# Nanobody designs against a Propionibacteriaceae serine kinase

The target was a serine kinase from Propionibacteriaceae, or possibly one domain of it. Its site spanned strands, loops and a helical stretch, and mixed nonpolar side chains with polar and charged ones.

Target sequence: MIPELSDHELTQALGRTPGRRERQAAGEVIWFDDDRVLLADLAVPGAGAGAVFDGLLDAAARVGHLTMVLDEPPVRAIVVDGALPGSRQAVAADGRAVLTLVLPRGFPAGAEIAAARLLADRLQ

Starting binder, a 116-residue nanobody: QLQLVESGGGLVQAGGSMRLSCAASGSISNYLMGWHRQAPGKQRELVAAIIYNWTWDDDSVKGRFTISRDNTKNTVYLQMNSLKVEDTAVYYCARSDIVRPYDYYWGQGTQVTVSS

In silico complex, binder last:
């Protein structure tokens, strides 16, 4: 289940104003001019949230591109390099959900950290 | 258990078009689906990806290749236009978790050969 993020919250966290959105149960695509941000819950389509997040941690730690943003159990939040070239991913998880915001190039420095905090706030 | 079967590859002249298909034996609705390619002597590279209505394509194919999906048929497509000799490769369909690229399920590949 993905959270409802307002335009104001997204603008404050990401430093750019969102426009069009297309939402479905497990994911939402949000346009920022020509750039597209993905909001999703990665736990929905498979393995449980714990296994998904642990796998991400292991993979990211192996390549050295992991930033821990919050570790206040049961909520943890991180930033990793995304699966797509040049992307950054903010991820926040508890035992039930693994929320992500996938940011392409073109967002201000620190947007990925702020995104991770925004997602974590929705789990607390 | 998940099977991905690519089809539609073959020989085509430069400037031509071709459509690849990837049929999945299971649901693709909530997964990142991608087309990768591997030319002889080169590393496999992601060419285009799709989840829901969100798409990405590499700069080398931007404006020429279009990824799409039909969830009712569990099928992903790659429409390739304005083909160049450099596009010659084995094209692989993949299903992955958007944050765990090492958990790919791969098809067996389909050869695309672009002749001048």
């Amino acid at each position: 289940m993905i959270p409802e993020l307002s335009d104001h919250e997204l603008t404050q966290a990401l430093g750019r104003t969102p426009g069009r959105r297309e939402r479905q149960a497990a994911g939402e695509v949000i346009w920022f001019d020509d750039d597209r941000v993905l909001l999703a819950d990665l736990a929905v389509p498979g393995a449980g949230a714990g296994a998904v997040f642990d796998g991400l941690l292991d993979a990211a730690a192996r390549v050295g591109h992991l930033t821990m943003v919050l570790d206040e159990p049961p909520v943890r939040a991180i930033v990793v390099d995304g699966a797509l070239p040049g992307s950054r991913q903010a991820v926040a998880a508890d035992g039930r959900a693994v929320l992500t915001l996938v940011l392409p190039r073109g967002f201000p420095a620190g947007a990925e950290i702020a995104a991770a905090r925004l997602l974590a706030d929705r789990l607390q | 258990q998940l099977q991905l079967v690519e089809s539609g590859g073959g020989l085509v002249q430069a400037g031509g078009s071709m459509r690849l298909s990837c049929a999945a034996s299971g649901s693709i609705s909530n997964y990142l689906m991608g087309w990768h390619r591997q030319a002889p002597g080169k590393q496999r590279e992601l060419v285009a990806a799709i989840i829901y209505n969100w798409t990405w394509d590499d700069d080398s194919v931007k404006g020429r290749f279009t990824i799409s999906r039909d969830n009712t048929k569990n099928t992903v497509y790659l429409q390739m236009n304005s083909l160049k000799v450099e596009d010659t490769a084995v094209y692989y369909c993949a299903r992955s978790d958007i944050v765990r690229p090492y958990d790919y399920y791969w098809g067996q590949g389909t050869q695309v050969t672009v002749s001048s």

None of these binders was made or assayed; all structures and outcomes were computed. Numbering is sequential along each chain and follows no antibody scheme. Each design was built on and compared with the best so far, called the reference.

## 1. A49E, R100K and Y102W

In the starting binder, A49 in CDR2 grazed target L84. In CDR3, R100 had no steady partner and Y102 rested on target A59. Together, the substitutions yielded a looser predicted binder and were dropped. The complex could not be modelled reliably, and no single change could be blamed.

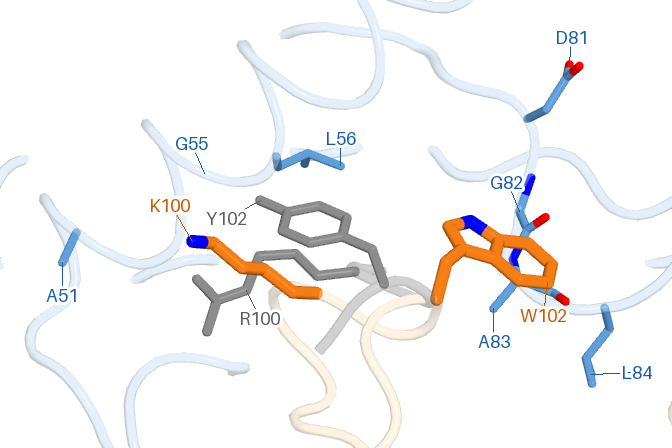
Y102W and R100K laid onto the reference pose near target L56, D81 and A83, with old side chains gray, new ones orange and target residues blue. Only one of the repeated predictions is pictured each time, with dashes for its possible hydrogen bonds; the description keeps to bonds found in a majority of the models.

## 2. T55V

Binder T55, in CDR2, hydrogen-bonded to target R36 through both backbone and side chain. Per the model, T55V probably did not alter affinity, so threonine stayed. Valine has no hydroxyl and only brushed the arginine, suggesting that these bonds contributed little overall.

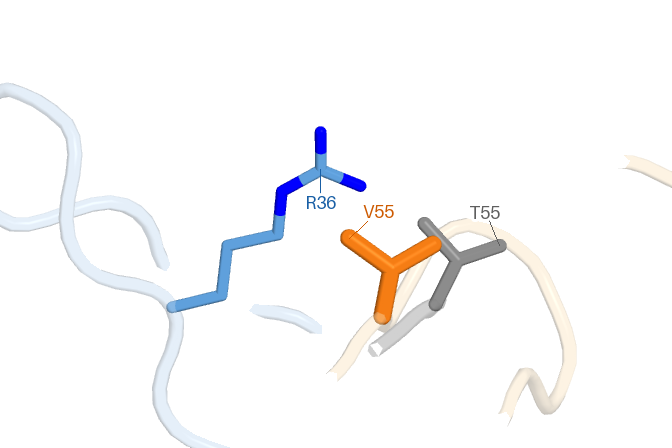
T55V beside target R36.

## 3. D57Y

Binder D57, also in CDR2, made no lasting contact with the target. The modelled interface after D57Y was plausibly as stable as before, and the reference stood. Tyrosine found no partner either, which may explain why exchanging a charge for a ring mattered so little.

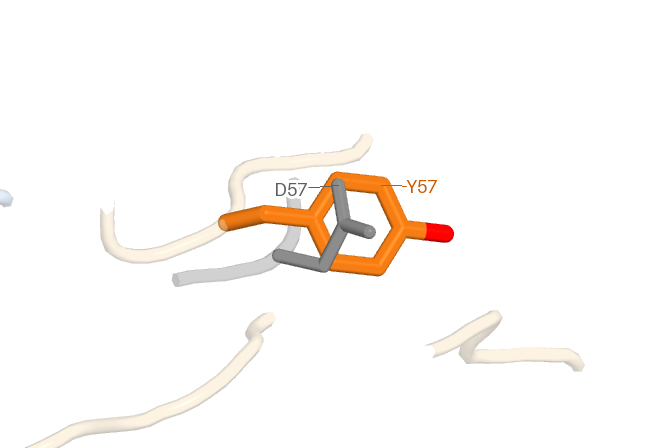
D57Y, with no target residue near enough to draw.

## 4. L32V

Binder L32, in CDR1, had no consistent target contact. With L32V, the complex was expected to form as readily, and the substitution was set aside. The shorter side chain also stayed clear of the target. Elsewhere, binder P101 and Y102 reached target A83 and V63, respectively, without evident benefit.

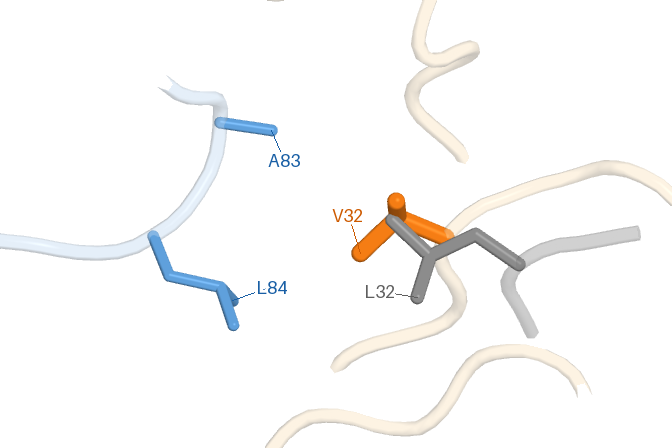
L32V near target A83 and L84.

## 5. N53F, W54E and V99I

Binder N53 hydrogen-bonded to target E22 and touched target V29. Neighbouring W54 lay against target V29, R36, L38 and L84 and bonded to the arginine's backbone, while V99 in CDR3 met target L42 and L56. This variant was predicted to bind worse and was discarded. No dependable binding arrangement emerged. Placing a carboxylate among largely nonpolar residues was a plausible cause, although its effect was not isolated.

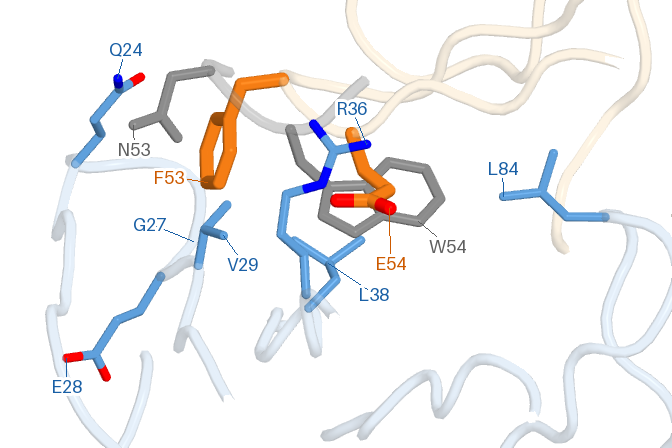
W54E and N53F with target Q24, V29, R36, L38 and L84.

## 6. T55Q

Glutamine replaced the binder threonine that hydrogen-bonded to target R36. T55Q yielded a binder computed to be equivalent to the reference, which was retained. The backbone bond survived, but the side-chain bond did not. Binder I98 gained a backbone hydrogen bond to target Q89, and the extra contacts of design 4 reappeared. Again, the threonine hydroxyl seemed dispensable.

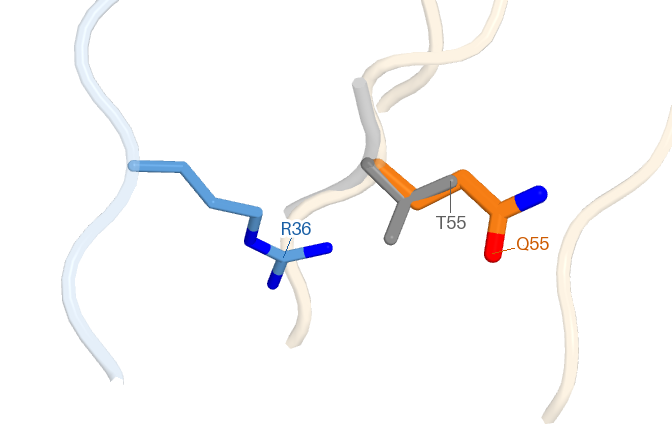
T55Q beside target R36.

## 7. Y52G

Binder Y52, in CDR2, lay across target Q24, A26, G27 and L38. According to the model, Y52G probably lowered affinity, so tyrosine stayed. The binder could no longer be placed with confidence. Glycine likely cost the ring's packing surface and may also have loosened the loop.

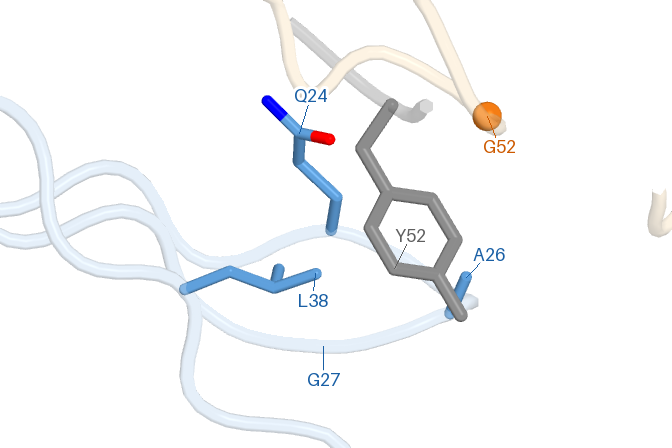
Y52G with target Q24, A26, G27 and L38.

## 8. L32V, I51Y and W54L

Binder L32 had no steady partner, I51 in CDR2 grazed target L38, and W54 covered target V29, R36, L38 and L84. The predicted interface after these substitutions was plausibly more stable, and this design became the reference.

In a shifted pose, binder V32 met target A83, binder Y51 reached target L38, A83 and L84, and binder L54 kept only the two target leucines. Binder N53 moved its hydrogen bond from target E22 to Q24, and binder I98 gained target L56. Binder Y52 and Y102 lost target G27 and A59, respectively. Moving aromatic bulk from position 54 to 51 may have suited this nonpolar patch. L32V alone had been neutral, but the contributions here could not be separated.

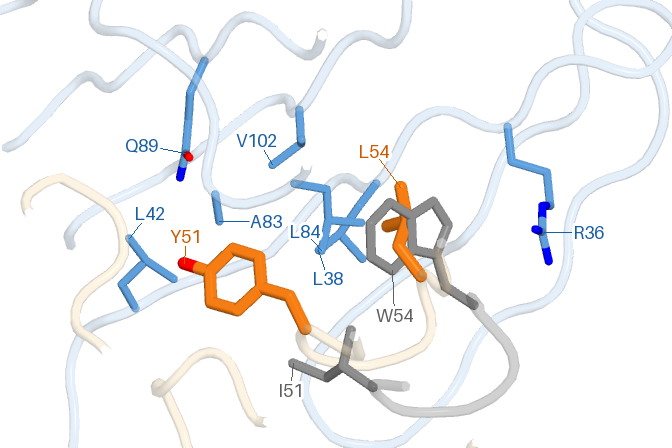
W54L and I51Y with target R36, L38, A83 and L84.

## 9. Y51N

The binder's new Y51 sat against target L38, A83 and L84. With Y51N, the complex was expected to form less readily, and the reference held. The model gave no trustworthy pose. Small, polar asparagine was probably a poor match for the hydrophobic surface the ring had covered.

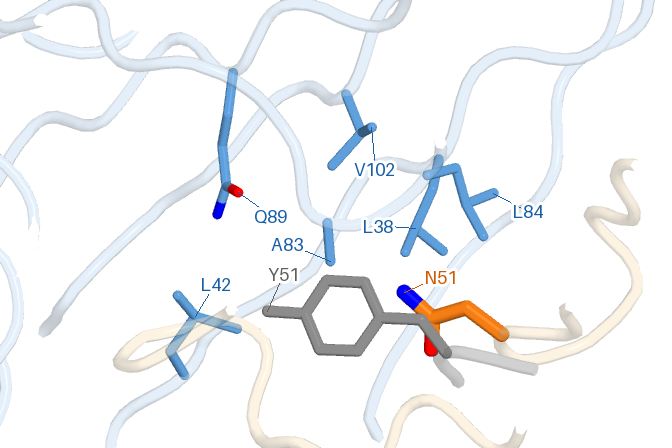
Y51N with target L38, L42, A83 and L84.

## 10. Y51I, Y52G and T55S

Binder Y51 contacted target L38, A83 and L84; binder Y52 contacted target A26, L38, A40 and L42; and binder T55 hydrogen-bonded to target R36. The variant bound worse in the prediction and was not kept. Its placement was uncertain. Losing both rings was the likely cause, in keeping with design 7, though the three changes were confounded.

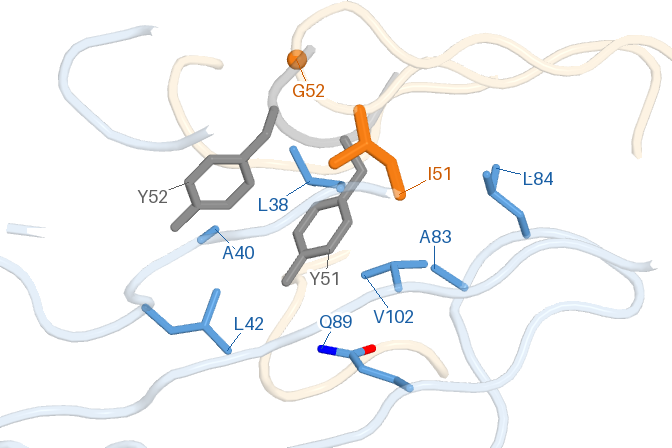
Y51I and Y52G with target L38, A40, L42, A83 and L84.

## 11. N53E

Binder N53 leaned on target Q24 and hydrogen-bonded to it. N53E yielded a far tighter predicted binder, which became the reference. Glutamate lay against target Q24 and V29. Its extra length may have helped, but these modest contact changes did not explain so large a gain.

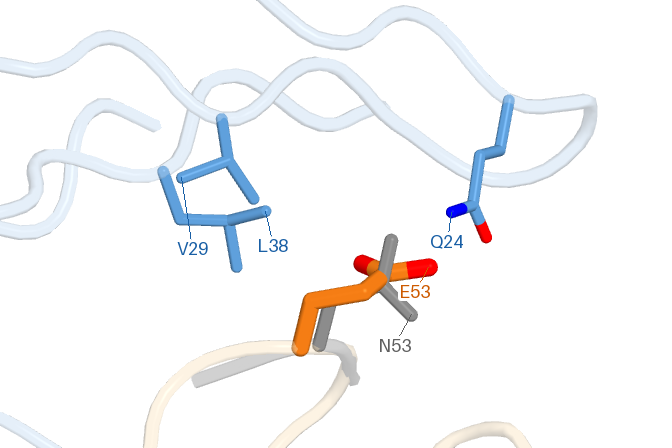
N53E with target Q24, V29 and L38.

## 12. Y51R

Arginine replaced binder Y51, whose ring touched target L38, A83 and L84. Per the model, Y51R probably lowered affinity sharply, and it was rejected. No reliable pose remained. Arginine offered length, but its charge was presumably costly to bury on this nonpolar patch.

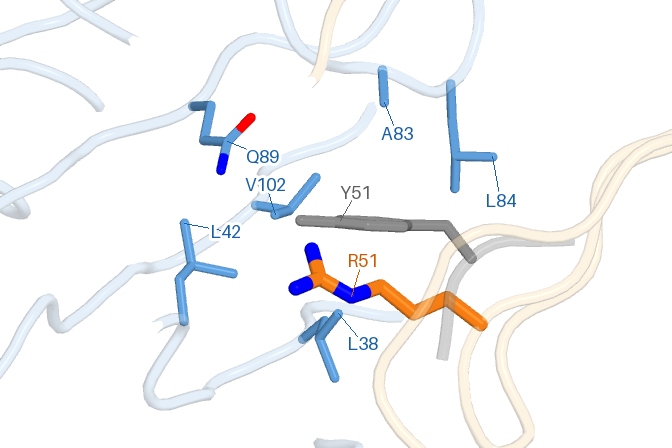
Y51R with target L38, A83, L84 and Q89.

## 13. T55S

Binder T55 still made a hydrogen bond to target R36. The computed interface after T55S was plausibly just as stable, leaving the reference unchanged. Serine only skimmed target R36 and L84. As with valine and glutamine, little appeared to depend on the side-chain bond.

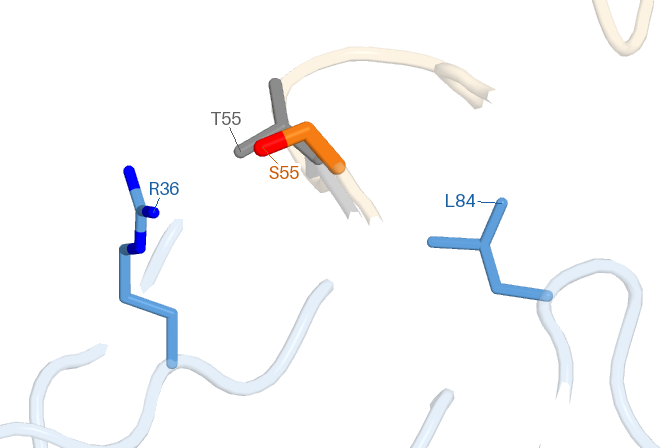
T55S beside target R36 and L84.

## 14. W56G

Binder W56, in CDR2, rested on the target loop residues L84 and P85. With W56G, the complex was expected to form more readily, and this design became the reference.

Glycine scarcely reached target P85, and the pose moved. Binder A49 settled on target L84, binder Y52 met target A25, and the binder's framework residue D59 formed a salt bridge with target R105. In exchange, binder Y51 left target A83 and L84, and binder Y52 left target L38. Removing the bulky indole, or freeing the backbone, may have let the nanobody seat more favorably.

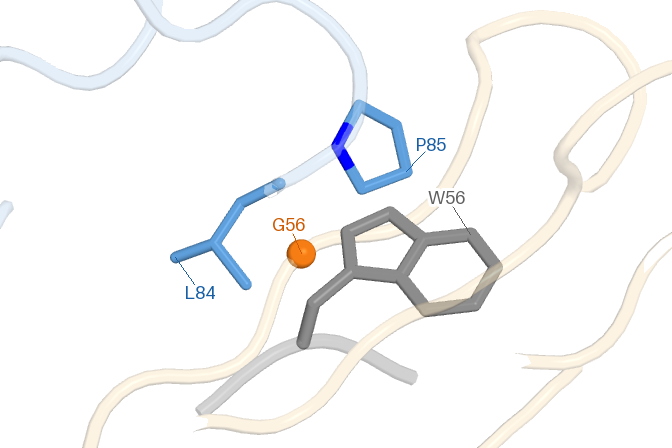
W56G beside target L84 and P85.

## 15. Y102W

By this point, binder Y102 lay along target helix residues A59, A60 and V63 and hydrogen-bonded to the backbone of target D81. The Y102W variant was predicted to bind about as well, so tyrosine stayed. Tryptophan preserved those contacts and added target L56 and V80. Binder R100 gained target G55 and A59, while binder P101 traded target L56 for G82. Either ring apparently sufficed, since both offer a flat surface and a hydrogen-bond donor.

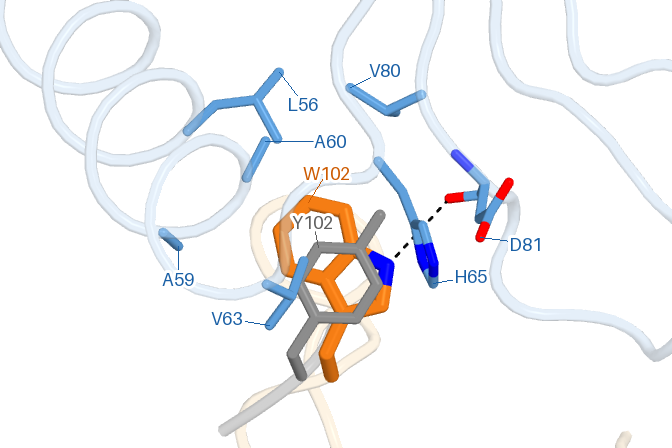
Y102W with target L56, A59, A60, V63, V80 and D81.

## 16. Y102E

Glutamate replaced the same binder tyrosine, which contacted target A59, A60, V63 and D81. Y102E yielded a far looser predicted binder and was dropped. Glutamate held no steady contact, the pose shifted, and binder P101 lost target L56. A carboxylate probably could neither cover the nonpolar helix face nor replace the hydrogen-bond donor.

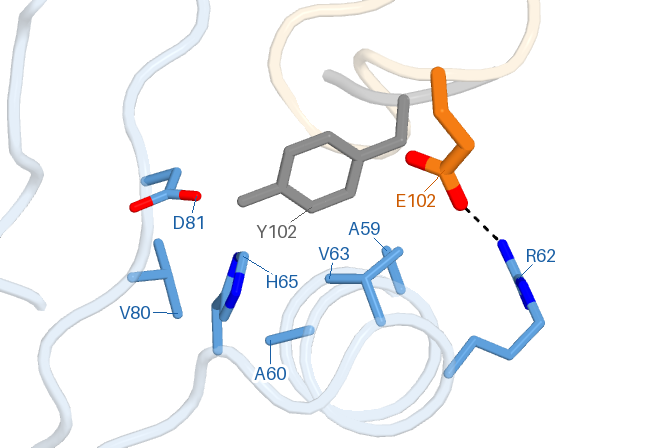
Y102E with target A59, A60, R62, V63 and D81.

## The resulting design

Design 14 ranked best overall and was predicted to bind far better than the start, with a confidently modelled interface. It carried L32V, I51Y, N53E, W54L and W56G.

Final sequence: QLQLVESGGGLVQAGGSMRLSCAASGSISNYVMGWHRQAPGKQRELVAAIYYELTGDDDSVKGRFTISRDNTKNTVYLQMNSLKVEDTAVYYCARSDIVRPYDYYWGQGTQVTVSS

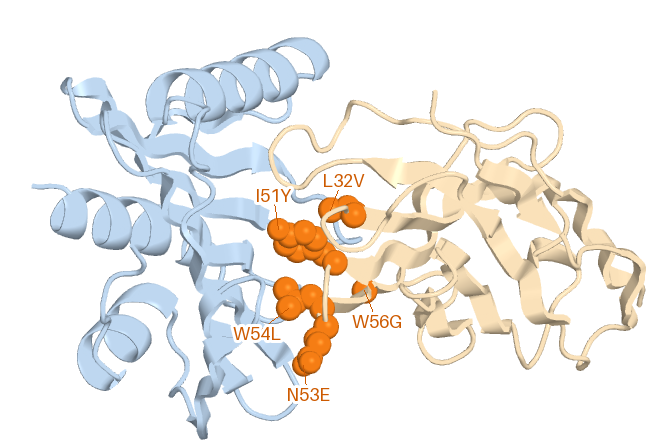
The final complex, with the target pale blue, the binder pale orange and side chains that differ from the start as orange spheres.

## What the target wanted from a binder

The predictions favored nonpolar coverage of target L38, A83 and L84, supplied by binder V32, A49, Y51 and L54, with binder Y52 against target A25 and A26. They strongly favored glutamate over asparagine at binder position 53. In the final model it hydrogen-bonded to target Q24 and, through its backbone, to target R36, despite the nearby like charge of target E22. Glycine was preferred to tryptophan at binder position 56, while position 55 tolerated valine, glutamine and serine.

On the target helix, the predictions favored an aromatic hydrogen-bond donor, tyrosine or tryptophan, at binder position 102. Binder I98, V99 and P101 extended the nonpolar contact over target L42, V52 and L56, and binder D59 and D103 formed salt bridges with target R105 and R62, respectively. None of those five binder positions was varied alone, so their importance remained an inference.

The changes to avoid, by these predictions, were a small polar or charged residue at binder position 51, removal of the ring at 52, and an acid at 102.